# Reshaping a minibinder for NimA

We start with a 66-residue helical minibinder that has no well-defined position on its target, the nitroimidazole reductase NimA from Jiangellaceae, a member of the pyridoxamine 5'-phosphate oxidase superfamily. Every structure and binding outcome here comes from calculation, not experiment.

Target sequence, possibly a single domain of the protein: MDVDPRTGMTILDADTCWELLASADVVRLAVVAAGDLEIFPVNAVVDGHTLVFATGEGTKLAAVTIARDVVLEADGADAARGVAWSVVVKGRAERLERFADIYRAEELPLRSWTTHPKQWFVRVRPARITGRRFVSAAGRGRGRR

Starting binder: MDEKKVEEIVKQLLEDNYIKLQLAVEKATGKKDFPFTKEERKALFDALKADDVEKLKEIIREKINQ

Backbone model:
Amino acid sequence: MDVDPRTGMTILDADTCWELLASADVVRLAVVAAGDLEIFPVNAVVDGHTLVFATGEGTKLAAVTIARDVVLEADGADAARGVAWSVVVKGRAERLERFADIYRAEELPLRSWTTHPKQWFVRVRPARITGRRFVSAAGRGRGRR
Amino acid sequence: MDEKKVEEIVKQLLEDNYIKLQLAVEKATGKKDFPFTKEERKALFDALKADDVEKLKEIIREKINQ
């Protein structure tokens, strides 16, 4: 685990990446559908080493995440400490269809951006998780005195 | 008849595919936005775990006759 002294970047281990993902309020989901690159904000919840989100039936997000490879990204900052982070998950999104899986998903603290009466649940199973933490220029400057 | 509709819907429940269950209810009632409530889903889940087919039929019958 090396820190680049010019940038202050740290490569994060997987456990730290999952902790940071669990703290994120908004996750961005990127997907290629019909040759178009799409990006959507989702309120995903960490469930074990997967992510789950809800989406309304009939939305574009719902259609492109039934069974598809996706990339998720979350980031955050602590301006007081001069630290920022970014985590990327590459994985497969699949709509939950089994009754037991949906019942369990409904117990997760999920939100939908819409009030659509019929919700689908999507689980992303990761193939790869990577993350970085940065010490900003302001953070490095604070240590000089 | 209503009982044939109930039997068809219960069959989808026993196949453990909630998406198909929702479609079957829409077909049987003609209603486009007629989701099970959270309480109804809990009752279905409990009855399914108990392998209580008659309770499943009762719940579905009540739903489609709303």

Each candidate is made by changing the template, meaning the best design so far. All changes are in the binder.

## 1. Lys38 and Leu44

What happens if we change lysine 38 to leucine and leucine 44 to isoleucine, both in the third helix?

Result: Predicted binding is weaker. One change removes a positive charge, and the other moves a side-chain branch next to the backbone, which helices generally tolerate less well. Neither design docks reliably, so contacts cannot explain the loss.

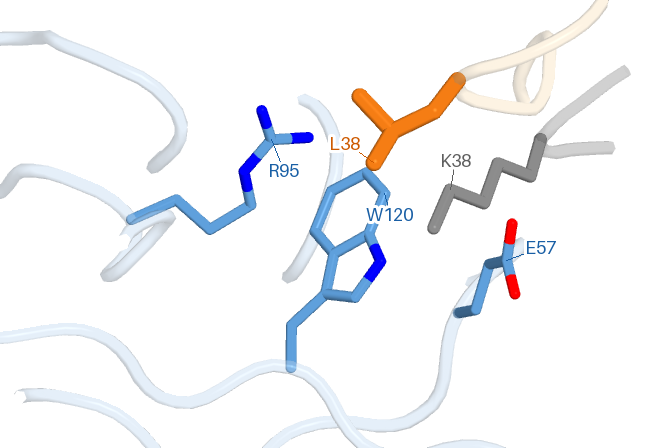
Lysine 38 (gray) to leucine (orange), with target residues Glu57, Arg95 and Trp120 in blue. The close-ups each come from a single predicted structure, whose polar contacts are dashed; some don't hold up in repeat predictions, and the text doesn't count them.

## 2. Asp16 and Arg41

How about aspartate 16 to glutamate, in the loop after the first helix, with arginine 41 to leucine in the third helix?

Result: The candidate is inferior by the score. The loop keeps its negative charge on a longer side chain, while the helix trades a positive charge for hydrocarbon. Either could be responsible.

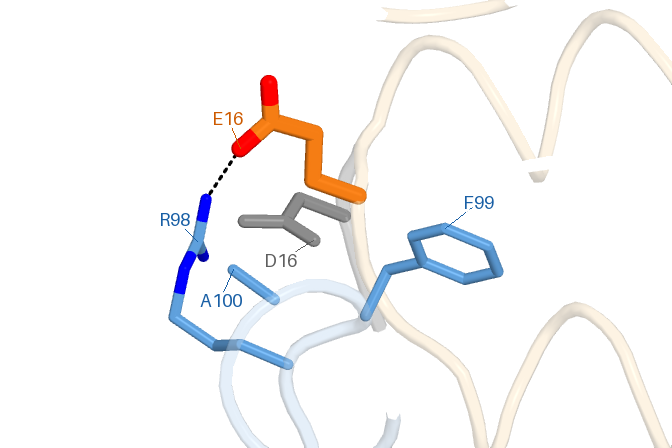
Aspartate 16 to glutamate, with the target's Arg98, Phe99 and Ala100.

## 3. Tyr18 and Phe34

What do you expect from tyrosine 18 to glutamate in the second helix, plus phenylalanine 34 to isoleucine in the following loop?

Result: This is a poorer predicted binder. Both aromatic rings go, one replaced by an acid. Lost packing surface is a possible cause, but there is no dependable interface in which to check.

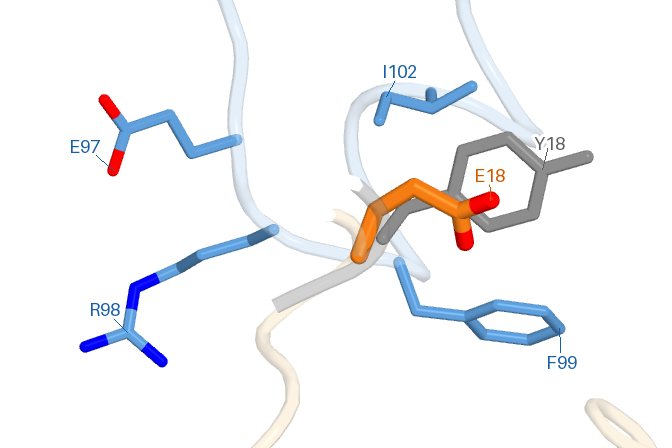
Tyrosine 18 to glutamate, with the target's Glu97, Arg98, Phe99 and Ile102.

## 4. Asp16

What does aspartate 16 to valine do on its own?

Result: The change is predicted to weaken binding. Valine is compact like aspartate, but its side chain has no charge and cannot form hydrogen bonds. This loop position may need a polar group, although the binder's placement remains uncertain.

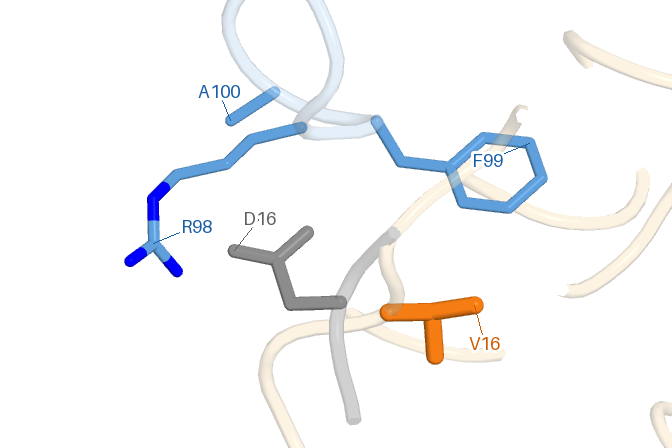
Aspartate 16 to valine, with the target's Arg98, Phe99 and Ala100.

## 5. Gln22

How does the second helix respond if we change glutamine 22 to phenylalanine?

Result: The candidate is expected to be a weaker binder. A flexible amide becomes a large hydrophobic ring, which generally pays off only where it can be buried. No convincing docking site emerges, so the cause stays open.

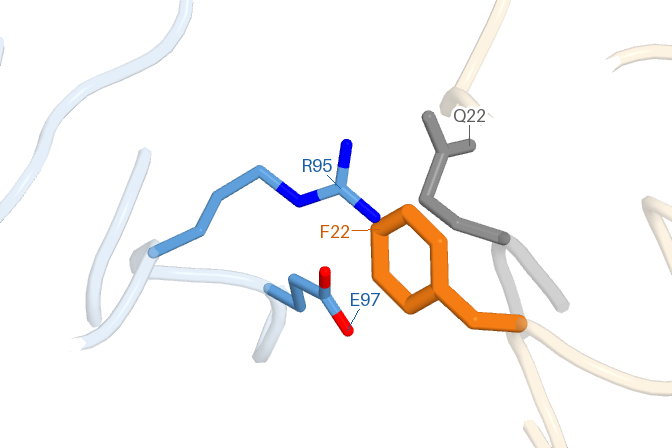
Glutamine 22 to phenylalanine, with the target's Arg95 and Glu97.

## 6. Glu26 and Leu44

What follows from glutamate 26 to glycine in the second helix and leucine 44 to aspartate in the third?

Result: By the score, this candidate is inferior. Both new residues are poor helix formers, and aspartate puts a charge at a hydrophobic position. A less stable fold is plausible, but that is an inference from chemistry alone.

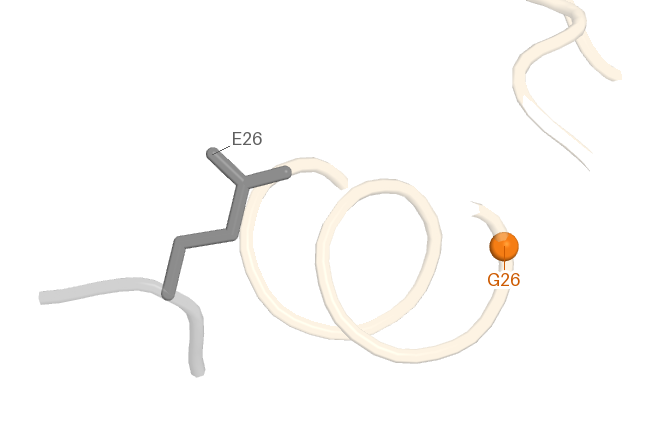
Glutamate 26 to glycine, with no target residue near enough to draw.

## 7. Asn17 and Gln22

What if we pair asparagine 17 to isoleucine, in the first loop, with glutamine 22 to histidine?

Result: Together they are predicted to weaken binding. The amides give way to a branched hydrocarbon and a polar ring. The binder still has no settled position, and we cannot separate the two effects.

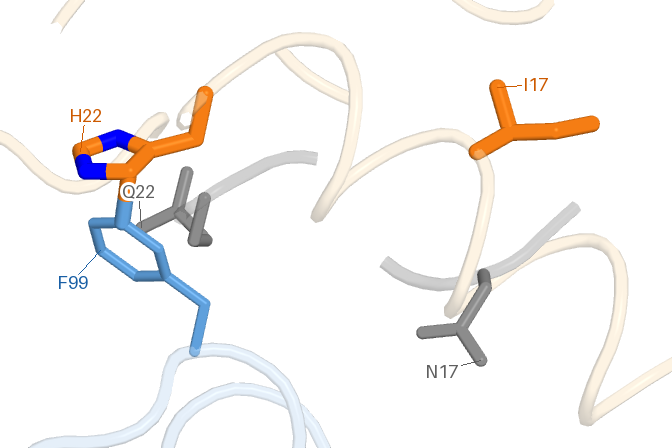
Glutamine 22 to histidine and asparagine 17 to isoleucine, with the target's Phe99.

## 8. Gln22 and Lys38

How does glutamine 22 to phenylalanine fare alongside lysine 38 to glutamine?

Result: Predicted binding is weaker than the template's. Position 38 stays polar but loses its charge. Phenylalanine 22 is unfavorable alone, and this partner fails to turn it into a gain.

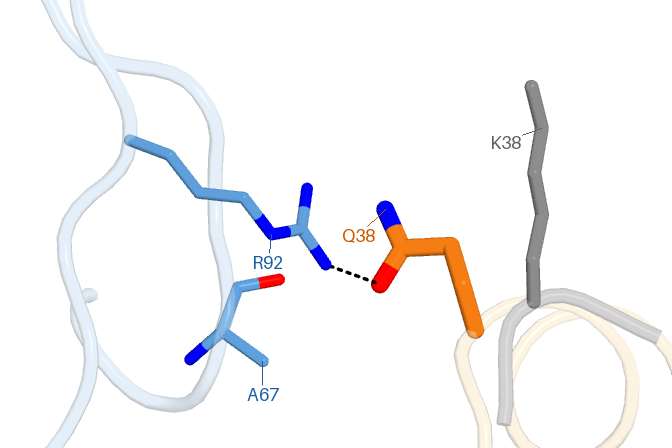
Lysine 38 to glutamine, with the target's Ala67 and Arg92.

## 9. Asp16 and Tyr18

What comes of changing aspartate 16 to phenylalanine and tyrosine 18 to lysine?

Result: We get a poorer predicted binder. This short stretch loses an acid, gains a base and carries its aromatic ring in a different place. With no trustworthy contacts, we cannot say which matters.

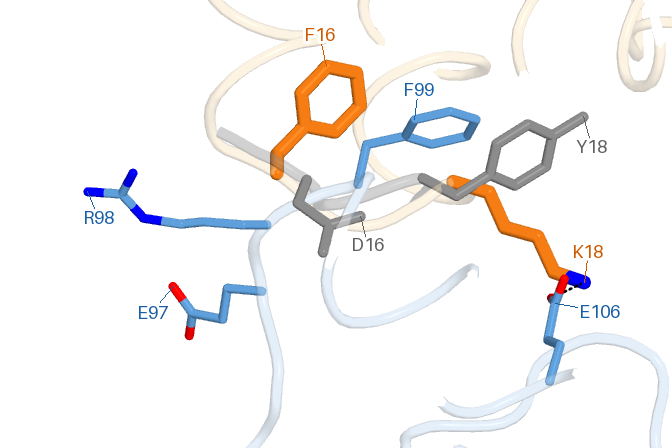
Aspartate 16 to phenylalanine and tyrosine 18 to lysine, with the target's Glu97, Arg98, Phe99 and Glu106.

## 10. Leu13 and Pro35

What about leucine 13 to phenylalanine in the first helix, with proline 35 to asparagine in the second loop?

Result: The candidate is inferior by the score, and the starting design remains the template. The helix gains bulk and the loop loses proline's rigidity, but the docking is too uncertain to reveal a cause.

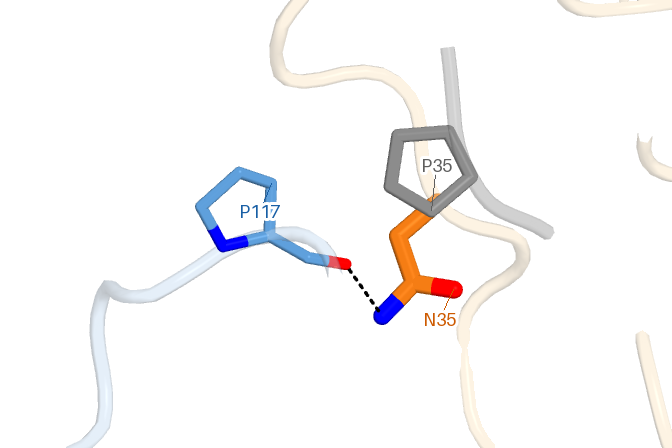
Proline 35 to asparagine, with the target's Pro117.

## 11. Leu13 and Phe34

What happens with leucine 13 to valine and phenylalanine 34 to histidine?

Result: Predicted binding is far stronger. The binder now takes a definite position, with its Val13 resting against the target's Phe99. The binder's His34, more polar than the ring it replaces, makes no lasting contact with the target.

A smaller hydrophobic side chain may leave room for Phe99, which would fit the loss when position 13 carries phenylalanine. Yet His34 could act indirectly through its loop, so neither change earns the credit alone. Both enter the template.

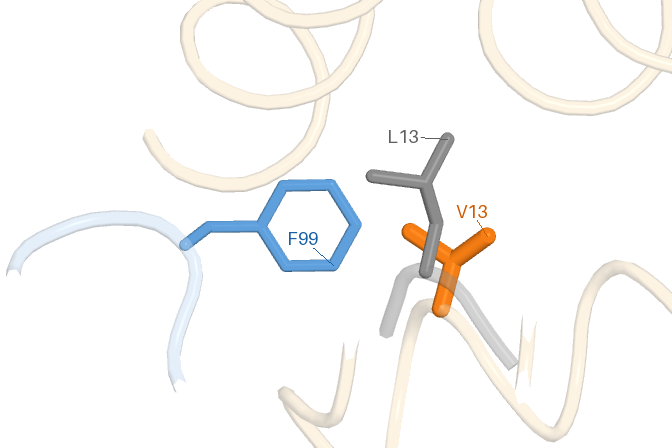
Leucine 13 to valine, with the target's Phe99.

## 12. Pro35

What do you predict for proline 35 to tyrosine in the second loop?

Result: This is expected to be a weaker binder, so proline stays. Pro35 only grazes the target's Pro117, whereas tyrosine packs against it. Added contact is evidently not enough. Proline may help shape the loop, consistent with the loss in the candidate carrying asparagine here.

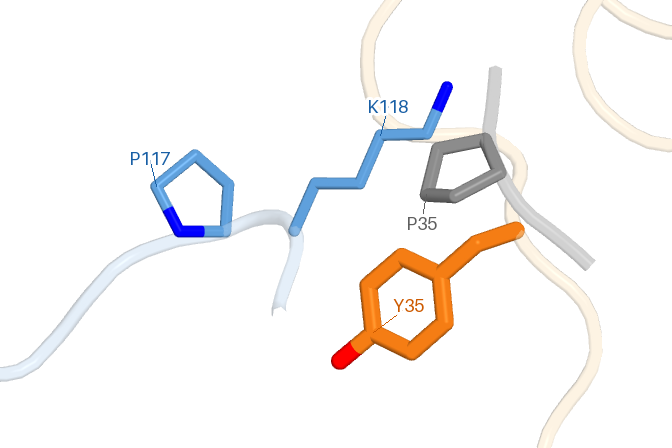
Proline 35 to tyrosine, with the target's Pro117 and Lys118.

## 13. Asp16 and Lys38

What if we change both aspartate 16 to alanine and lysine 38 to alanine?

Result: The candidate is far inferior by the score and is set aside. In the template, Asp16 lies against the target's Arg98, forms a salt bridge with it and hydrogen-bonds to the backbone of the target's Phe99. The binder's Lys38 merely brushes the target's Glu106 and Glu107.

With both alanines, the defined docking disappears. A methyl group cannot replace aspartate's polar interactions, making position 16 the likelier cause, although this pair does not isolate it.

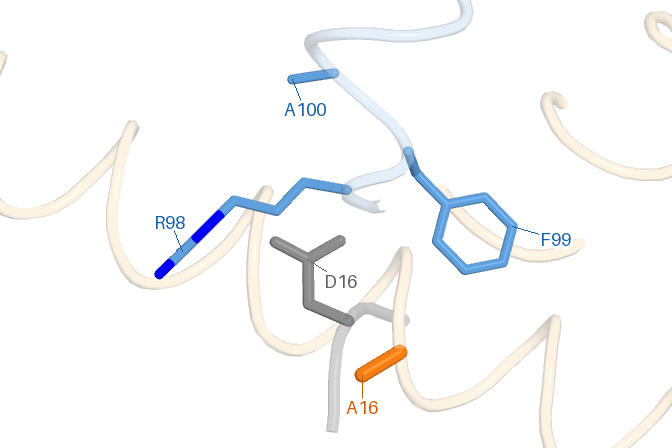
Aspartate 16 to alanine, with the target's Arg98, Phe99 and Ala100.

## 14. Asn17

How does asparagine 17 to arginine play out in the first loop?

Result: It is predicted to weaken binding greatly, and the template stands. Asn17 hydrogen-bonds to the target's Glu97. Arginine might seem a natural partner for that acid, yet the binder no longer docks reliably. The loop probably needs a short polar side chain here, which also fits the earlier isoleucine candidate.

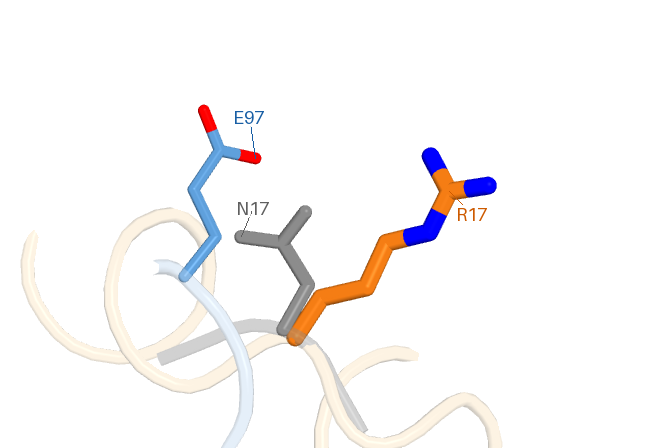
Asparagine 17 to arginine, with the target's Glu97.

## 15. Ile19

What is the effect of isoleucine 19 to leucine in the second helix?

Result: Leucine gives a poorer predicted binder, so we keep isoleucine. Both isomers lie against the target's Arg95 and Glu97, so the contacts do not explain the difference. Perhaps isoleucine's branching better matches the hydrocarbon portions of those charged side chains.

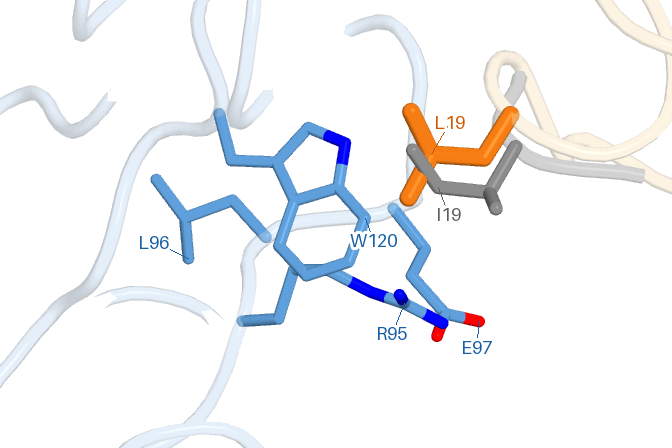
Isoleucine 19 to leucine, with the target's Arg95, Leu96, Glu97 and Trp120.

## 16. Phe45

What does phenylalanine 45 to leucine do in the third helix?

Result: The change is predicted to strengthen binding and joins the template. Phe45 sits against the target's Phe99, Ala100 and Tyr103. Leucine keeps Phe99 and Ala100 but gives up Tyr103, against which the binder's Lys38 now packs. A smaller hydrophobic residue may let the binder's helix settle more comfortably on this aromatic surface.

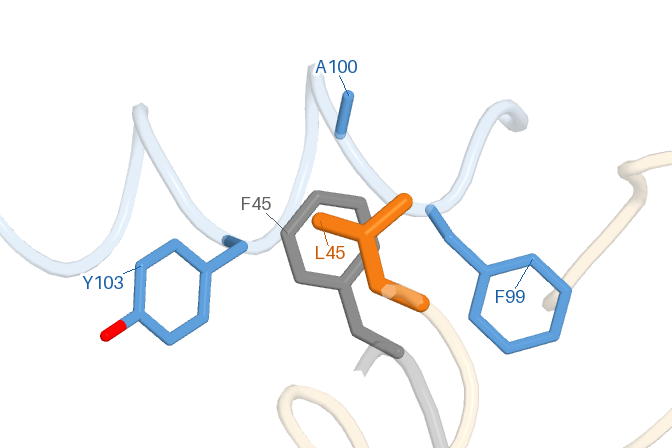
Phenylalanine 45 to leucine, with the target's Phe99, Ala100 and Tyr103.

## 17. Leu23 and Leu56

How about leucine 23 to glutamate in the second helix, with leucine 56 to methionine in the fourth?

Result: The candidate is superior by the score, and both changes are kept. Neither position holds a steady contact with the target before or after, and the binder's Asp16 even loses its salt bridge to the target's Arg98. The contacts therefore do not explain the gain. A more polar surface or altered internal packing might contribute.

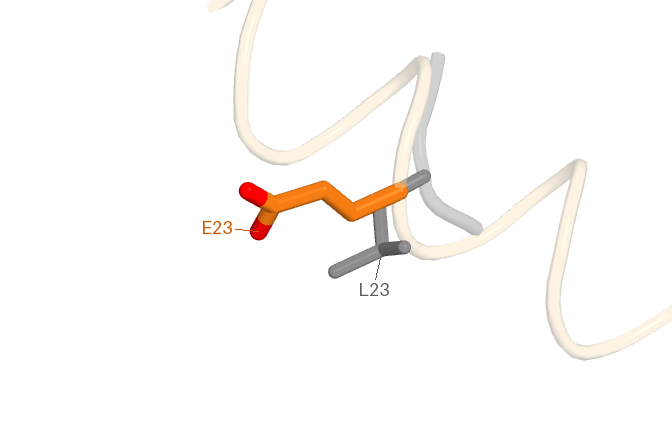
Leucine 23 to glutamate, with no target residue near enough to draw.

## The resulting design

Candidate 17 is the best overall and a far better predicted binder than the start. It carries Val13, Glu23, His34, Leu45 and Met56.

Final binder: MDEKKVEEIVKQVLEDNYIKLQEAVEKATGKKDHPFTKEERKALLDALKADDVEKMKEIIREKINQ

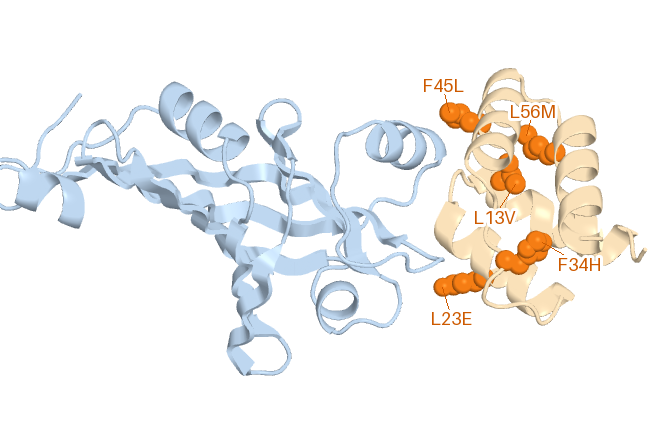
The whole final complex, with the target in pale blue, the binder in pale orange and side chains that differ from the start as orange spheres.

## What does this target want?

The predictions favor hydrophobic packing around the target's Phe99, supplied by the binder's Val13, Tyr18, Leu21, Leu44 and Leu45. Tyr18 also meets the target's Ile102. In the final complex, Leu45 reaches the target's Ala100 and Tyr103, and the binder's long Lys38 and Lys42 side chains lie against that same tyrosine. Moderate size appears to suit this patch: leucine is favored over phenylalanine at 45, while valine at 13 is supported only together with His34.

Along the target's Glu97 to Phe99, the predictions favor short polar partners. The binder's Asp16 packs against Arg98 and hydrogen-bonds to the Phe99 backbone, though its salt bridge appears dispensable. The binder's Asn17 hydrogen-bonds to Glu97, and its Tyr18 pairs with that residue backbone to backbone. At binder position 19, isoleucine is preferred against the target's Arg95 and Glu97.

Further out, the binder's Arg41 forms a salt bridge with the target's Glu106. The binder's Glu26 forms another with the target's Lys118, despite the like charge of the target's Glu57 nearby. Lys118 also hydrogen-bonds to the backbone of the binder's Lys32 and packs against its Pro35. Neither bridge is tested in isolation.

The predictions argue against stripping the acid from position 16, putting arginine at 17, or placing large aromatic rings at 22, 35 or 45. They favor a binder that keeps its short polar loop residues and its proline, and surrounds the target's Phe99 with well-fitted hydrophobic side chains.